Design review of a minibinder against RNA 2',3'-cyclic phosphodiesterase

The target was RNA 2',3'-cyclic phosphodiesterase from Methanolobus chelungpuianus.

Target sequence: MVRTFIAVDLPEELRSRIAQIQSRFDDFKFKLVDPSLVHITMKFLGEVPEEQIGDIAKVMDGISYAPFEVSLRGVGAFPKPKFAKVVWIGCEGNFDGLHRLVEESLSPFGFRKDAHDFNAHATLARVKYLPKKNKEKFLQLIEELKDIEIGTMQADSIRLKRSTLTPEGPLYDTLHEVRLK

Starting binder sequence: MSEEDREELEELAEEFGKGGELVERFSRELKEAGIPNAVVMEDPEDSDLLTVYVPGYDAFSVSEEDFEKFLEILKEAKDDPEKAVELYDKLFR

Folding the sequences together gives this model.
């Protein structure tokens, strides 16, 4: 079994800007995502049999979708800032069509469907502990950053990625890549 | 966690699959373990995980497989949120 997901990766030149934004959260006991691992998830597949990876890659090869510009803007939290579990940056671009094609193309494999509308985002941090005494400060920071301009990038490929947990955190490997055309 | 906060979390939990069999089971087991005001929902990023909001604590992500160990962590922490986070990090790294 291989823990896998499909994602658009962020380019290397955005890493220092991502780290700069993440540093605003240094006073909180959050687990910050390594800037090199920050990505935009299209679909989480979960635990997948190793023998099925090749079939998934072949299906991905059939996805045809034009590359598009992504605007990285705003910091928010899931499910809401008041009950934050995940701190994210917003990603604006032609993601809805791409997400639909990924869902449709992979439907024969029977992966779980998300119950919610797709929300393109890149995770910056996971909230492990946010005590009441720090919550007001956190909410003020989210309000300050909710419309911050972060940068732009091209979404020009999607990648099938493996997630491996280590004592130092997750490691990601690219199992397959499809260029958008 | 105020009563109003818990009610708002319950509304969010319905959006994230509160009616699911696992969510209902975990909610019941938390109540039986003496944590009746916890709110359980599907994890917003990983559908194989559940997110558990515990009063006075943070939110935790836990799988069905690890749920019994998670309950033991909450009991050991005895309302000490920093100890709960420490124990959680050791077990679920």

Every structure and outcome here came from computation, and none was measured in an assay.

Design 1. The edit was proline 44 to isoleucine, in a binder loop. The starting binder had no reliably modelled position on the target, so Pro44 had no contacts to assign. The edit was predicted to be helpful, and this design became the incumbent, the best so far and the basis for further edits. Ile44 lay against the target's Phe78 and His116. A branched hydrocarbon suits the faces of these rings and probably gave the loop an anchor, though removing proline's backbone constraint may also have mattered.

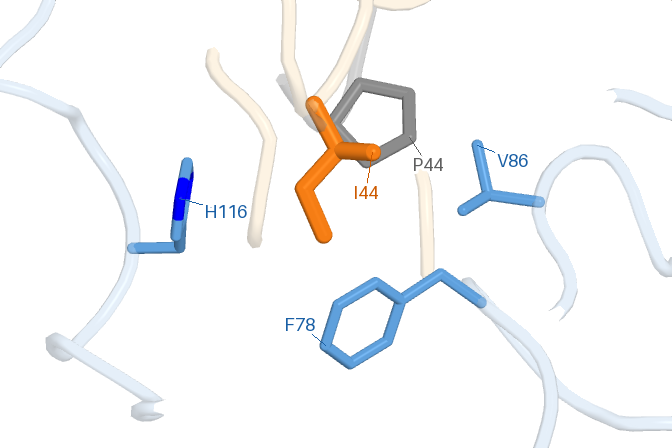
Proline 44 to isoleucine beside target Phe78, Val86 and His116, with the old side chain in gray, the new one in orange and target residues in blue. Here and below, any dashes link polar atoms that lie close in one sampled model; the discussion ignores those that don't recur across predictions.

Design 2. In the binder's fourth helix, valine 85 was changed to threonine. The valine had rested on the target's Tyr129. The edit was predicted to be harmless but brought no gain, so the incumbent stayed. Thr85 kept the contact, and binder Asp58 also settled against Tyr129. Threonine has nearly the shape of valine, which may be why the site tolerated its hydroxyl.

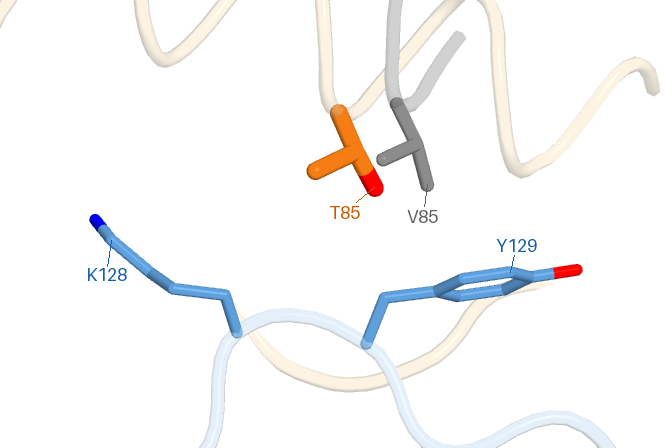
Valine 85 to threonine, with target Lys128 and Tyr129.

Design 3. This design combined aspartate 5 to tyrosine, glutamate 8 to aspartate and glutamate 15 to glutamine in the first helix with glutamate 45 to arginine in a loop. Asp5 had formed a salt bridge with target Lys82, Glu8 had bridged to Lys80 and Lys82, and both had leaned on target Phe83. Glu15 had only grazed the target's Ala115 and His116. Glu45 had lain against target Val86 and Thr123, hydrogen bonded to His121 and Thr123, and paired with Arg126. The design was predicted to bind far more weakly and was discarded. No dependable binding arrangement remained. Placing a positive charge where an acid had met Arg126 was a plausible cause, but the four edits could not be separated.

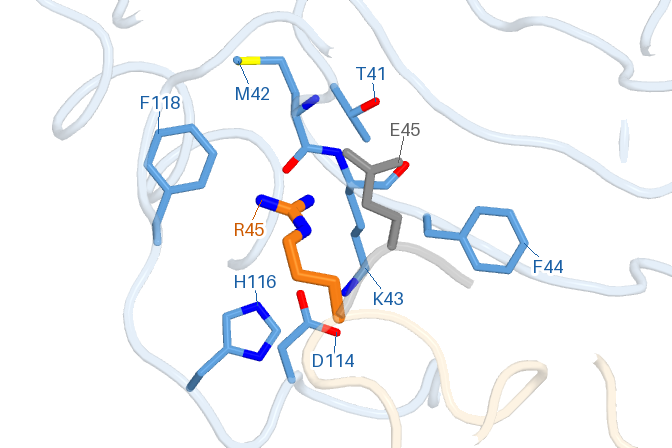
Glutamate 45 to arginine, laid onto the earlier design's pose, with target Thr41, Met42, Lys43, Phe44, Asp114, His116 and Phe118.

Design 4. Glutamate 8 to isoleucine was the only edit, replacing the acid that paired with target Lys80 and Lys82 and touched Phe83. It was computed to be unfavorable, and the incumbent stood. The binder could no longer be placed with confidence. Isoleucine can neither pair with nor hydrogen bond to a lysine, so the likely cost was the loss of a polar partner for this target loop.

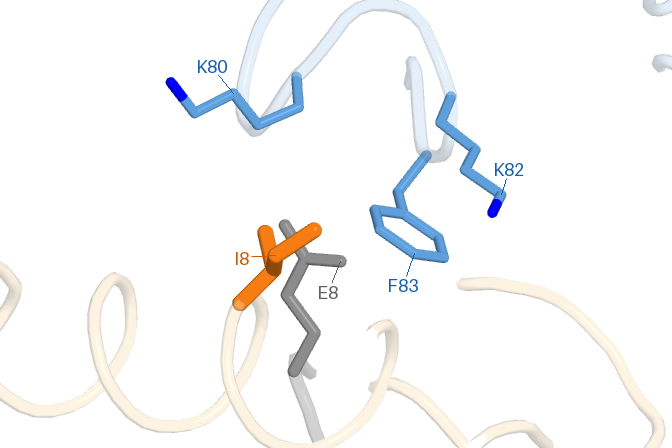
Glutamate 8 to isoleucine, with target Lys80, Lys82 and Phe83.

Design 5. The edits were glutamate 8 to methionine and glycine 17 to aspartate, both in the first helix. Glu8 had its two lysine partners and Phe83 on the target, while Gly17 had brushed target Ala115. Together they were predicted to be harmful, and neither was kept. The docking was again uncertain. A second nonpolar residue at position 8 fitted the earlier inference, although Asp17 may have contributed.

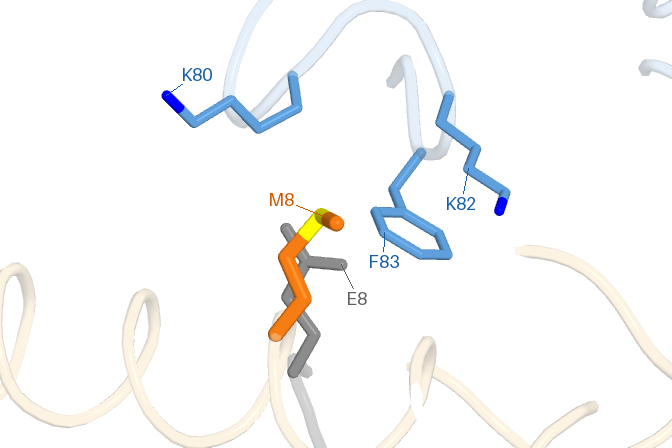
Glutamate 8 to methionine, with target Lys80, Lys82 and Phe83.

Design 6. Aspartate 46 to methionine replaced a loop residue that had formed a salt bridge with target Arg3. The design was predicted to bind more tightly and became the incumbent. Met46 lay on the target's Phe44, as binder Asp48 now did too, and the backbone of binder Ile44 gained a hydrogen bond to target His116. Covering an aromatic ring with a flexible, nonpolar side chain was apparently worth more than the salt bridge.

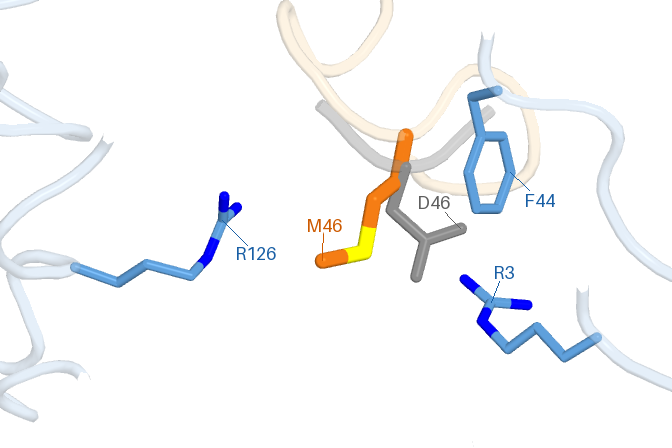
Aspartate 46 to methionine, with target Arg3, Phe44 and Arg126.

Design 7. Phenylalanine 16 to tyrosine, in the first helix, came with glutamate 42 to proline, in the first strand. The old residues had sat against the target's His116 and Ala115, respectively. The pair was computed to be favorable and was carried forward. Both new residues kept those partners, while binder Asp58 gained contact with target Tyr129 and binder Ala59 with target Lys85. Proline may have stiffened the approach to the binding loop, but the contacts did not show which edit mattered.

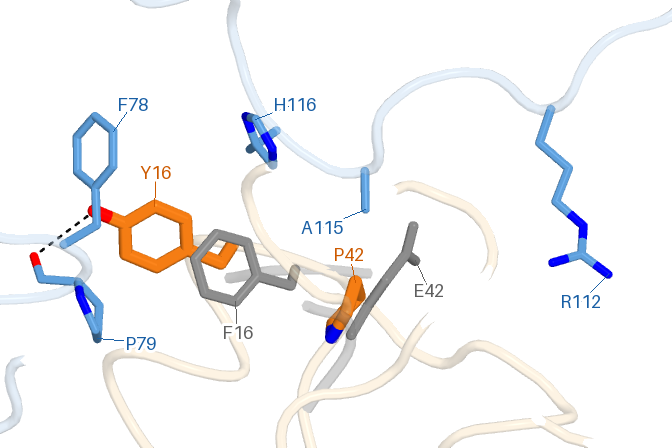
Phenylalanine 16 to tyrosine and glutamate 42 to proline, with target Phe78, Pro79, Arg112, Ala115 and His116.

Design 8. Aspartate 48 to glutamate lengthened a loop side chain that had paired with target Arg3 and touched target Phe44. The edit was predicted to be harmful and was dropped. Glu48 retained both contacts, but its neighbors lost theirs: binder Pro42 left target Ala115, Met46 left target Phe44, and the backbone of Ile44 lost its bond to target His116. The extra methylene probably pushed the loop out of its seat.

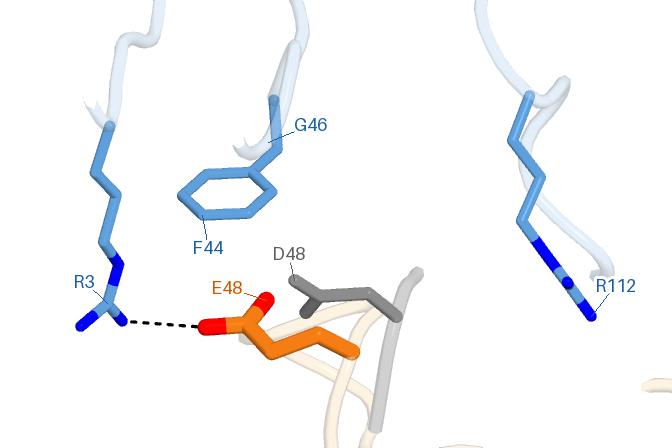
Aspartate 48 to glutamate, with target Arg3, Phe44, Gly46 and Arg112.

Design 9. The edits were glycine 17 to alanine in the first helix and, in loops, aspartate 43 to glutamine, serine 47 to isoleucine and alanine 59 to glutamate. Gly17 had no lasting contact, Asp43 had skimmed target His116, and Ser47 had skimmed target Phe44, Arg112, Lys113 and Asp114. Ala59 had rested on target Lys85. The set was computed to be strongly unfavorable, leaving the incumbent in place. No trustworthy complex emerged. Every edit added bulk, so crowding was possible, but no single one could be blamed.

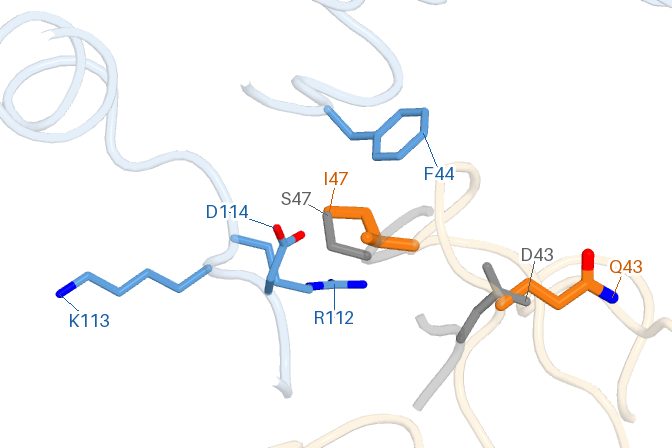
Serine 47 to isoleucine and aspartate 43 to glutamine, with target Phe44, Arg112, Lys113 and Asp114.

Design 10. Aspartate 58 to valine altered a loop residue that had touched target Tyr129 and hydrogen bonded to the backbone of target Leu130. This was predicted to be helpful, and the design took over as incumbent. Val58 stayed on Tyr129, and binder Tyr57 now bonded to Leu130, backbone to backbone. Binder Glu45 lost its hydrogen bond to target His121. Valine probably offered the tyrosine ring a better nonpolar surface while the main chain took over the polar role.

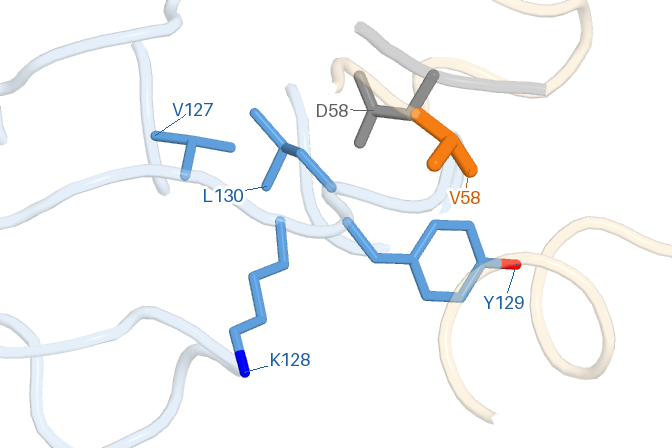
Aspartate 58 to valine, with target Val127, Lys128, Tyr129 and Leu130.

Design 11. Aspartate 5 to glutamate and arginine 6 to tyrosine, in the first helix, were joined by serine 27 to lysine in the second helix and phenylalanine 60 to tyrosine in the third strand. Asp5 had paired with target Lys82 and touched Phe83, Phe60 had grazed target Lys85, and the other two had no consistent contact. The design was predicted to bind more tightly, and all four edits entered the incumbent. Glu5 lay along Lys82 and Phe83 and reached target Lys135 for a salt bridge. Tyr60 still only grazed Lys85, and Tyr6 and Lys27 stayed clear. Binder Glu8 packed against Lys82, and Tyr57 bonded to the Phe83 backbone, although Tyr53 left Phe83 and Asp48 came near the like charge of target Glu47. The longer reach of Glu5 may have helped, but it was not isolated.

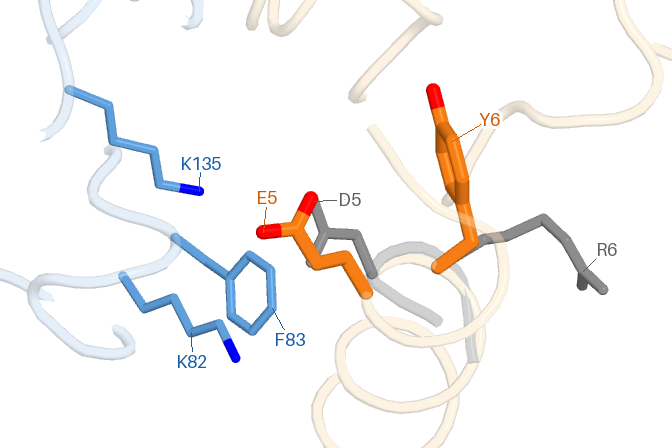
Aspartate 5 to glutamate and arginine 6 to tyrosine, with target Lys82, Phe83 and Lys135.

Design 12. Threonine 51 to histidine changed a second-strand residue that had lain against target Lys85. The edit was predicted to be very harmful, and the incumbent remained. His51 still touched Lys85, binder Glu45 regained target His121, and Tyr53 returned to target Phe83. However, binder Tyr57 lost both its packing and its hydrogen bond with Phe83, and Glu8 no longer packed on target Lys82. With these neighbors, the larger ring seemed to disturb the fit around that target loop.

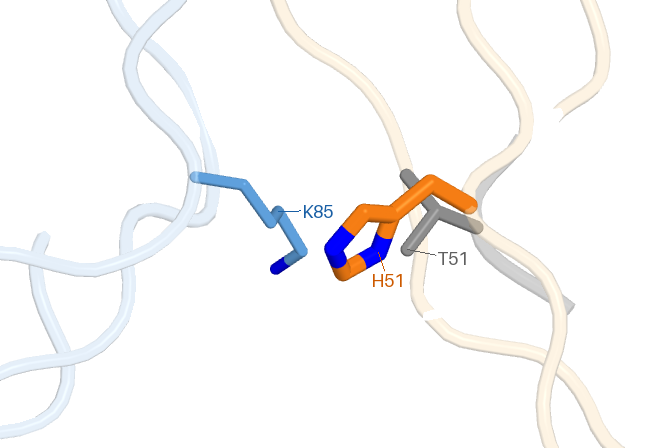
Threonine 51 to histidine, with target Lys85.

Design 13. Methionine 41 to isoleucine replaced a first-strand residue with no persistent target contact. The design was predicted to bind more weakly and was set aside. Ile41 did not reach the target either, and binder Ser47 lost contact with target Arg112. The contacts explained little, and the effect was presumably indirect.

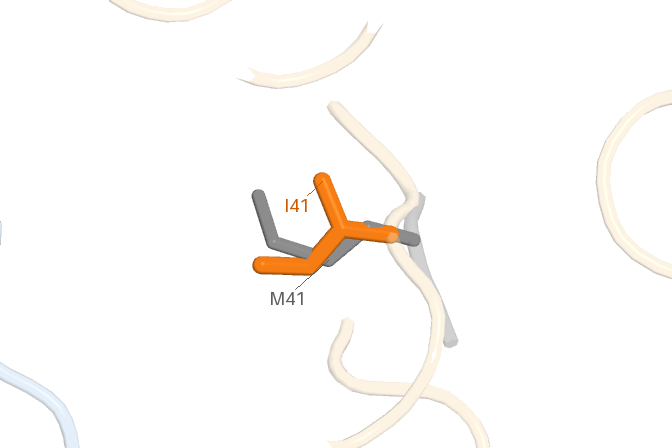
Methionine 41 to isoleucine, with no target residue near enough to be drawn.

Design 14. Methionine 41 to isoleucine and threonine 51 to histidine were made together in the same incumbent, where Met41 stood clear of the target and Thr51 touched target Lys85. The combination was computed to be favorable and became the incumbent, although each edit alone had been predicted to be harmful. The binder shifted on the target. Ile41 now lay on target Phe78 and Pro79, and His51 on Phe78 and Lys85. Binder Tyr16 also reached Phe78, Leu12 reached target Phe83, and the Asp43 backbone bonded to target His116. Binder Glu5 gave up its salt bridge to target Lys135, and Ile44 no longer packed on Pro79 or His116. The two edits together apparently allowed a new seating that enclosed Phe78.

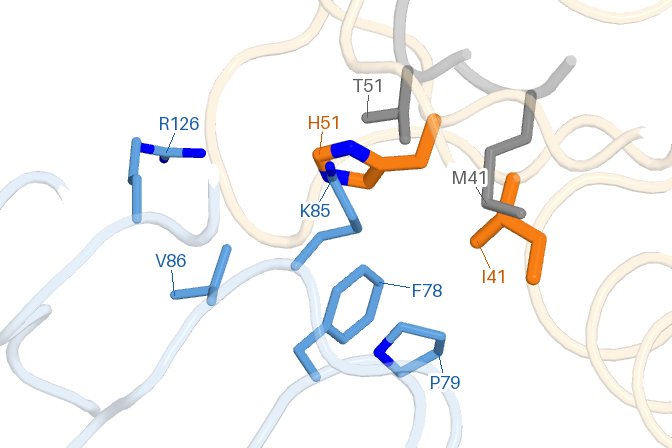
Threonine 51 to histidine and methionine 41 to isoleucine, with target Phe78, Pro79, Lys85, Val86 and Arg126.

Design 15. Glutamate 8 to glutamine removed the charge from a residue that had bridged to target Lys80 and Lys82 and packed on Lys82 and Phe83. The edit was computed to be about neutral, so the incumbent was retained. Gln8 hydrogen bonded to Lys82 and stayed on Phe83, and the backbone of binder Arg93 gained a bond to target Lys31. Taken with the isoleucine and methionine designs, this suggested that a long polar side chain mattered more than charge, though those had been made in an earlier incumbent.

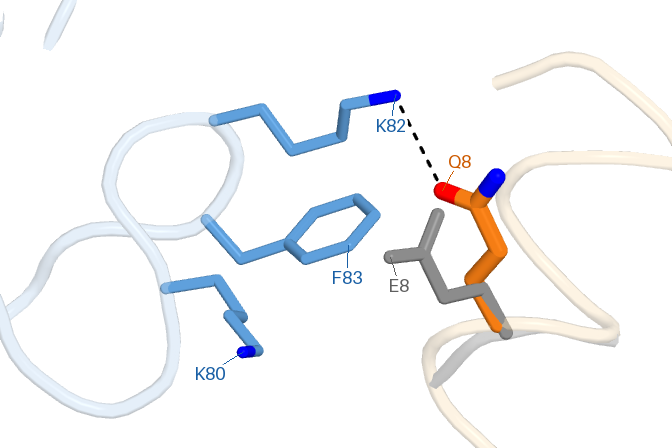
Glutamate 8 to glutamine, with target Lys80, Lys82 and Phe83.

Design 16. Arginine 93 to lysine changed the binder's C-terminal residue, which had only brushed target Lys31 and Lys128. It was predicted to be harmless, with no benefit, and was not adopted. Lys93 made no regular contact, consistent with a chain end that contributed little.

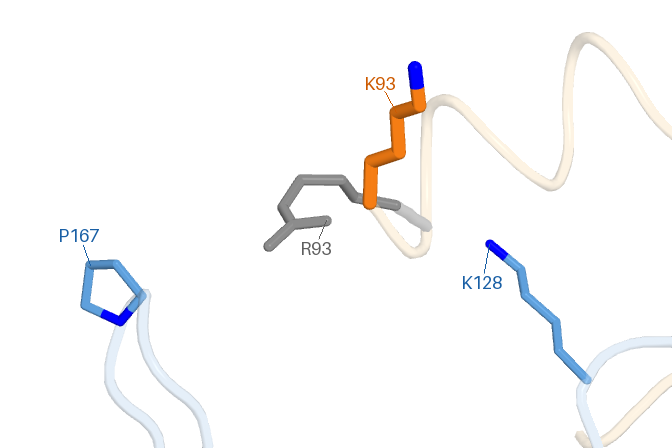
Arginine 93 to lysine, with target Lys128 and Pro167.

Design 14 was the best overall. It carried the edits of designs 1, 6, 7, 10, 11 and 14, had a confidently modelled interface, and was predicted to bind far more tightly than the starting binder.

Final binder sequence: MSEEEYEELEELAEEYGKGGELVERFKRELKEAGIPNAVVIPDIEMSDLLHVYVPGYVAYSVSEEDFEKFLEILKEAKDDPEKAVELYDKLFR

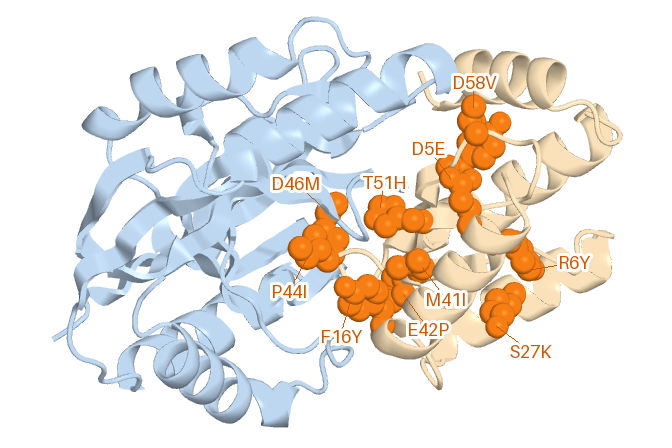
The whole final complex, with the target in pale blue, the binder in pale orange and side chains that differ from the start as orange spheres.

The predictions favored nonpolar cover for the target's exposed aromatic rings. Target Phe78 was surrounded by binder Tyr16, Ile41, Ile44 and His51, with Ile41 and His51 favored only as a pair. Target Phe83 was covered by the binder's first helix, including Leu9 and Leu12, and by Tyr53. Target Phe44 suited methionine at binder position 46, and target Tyr129 suited valine at 58 and either valine or threonine at 85.

Around these patches, the predictions favored polar side chains of the right length. Binder position 8 was best served by glutamate or glutamine beside target Lys80 and Lys82, and position 48 by the short aspartate beside target Arg3. In the final model, binder Glu45 hydrogen bonded to target Thr41, His121 and Thr123. Binder Asp43, Glu64 and Asp89 paired with target Arg126, Arg112 and Lys128, respectively, though none of these four binder residues was edited alone. The predictions argued against a nonpolar residue at binder position 8, a longer acid at 48, and either Ile41 or His51 without the other. Less certainly, since those edits came in groups, they also argued against a positive charge at 45 and added bulk at 43, 47 or 59.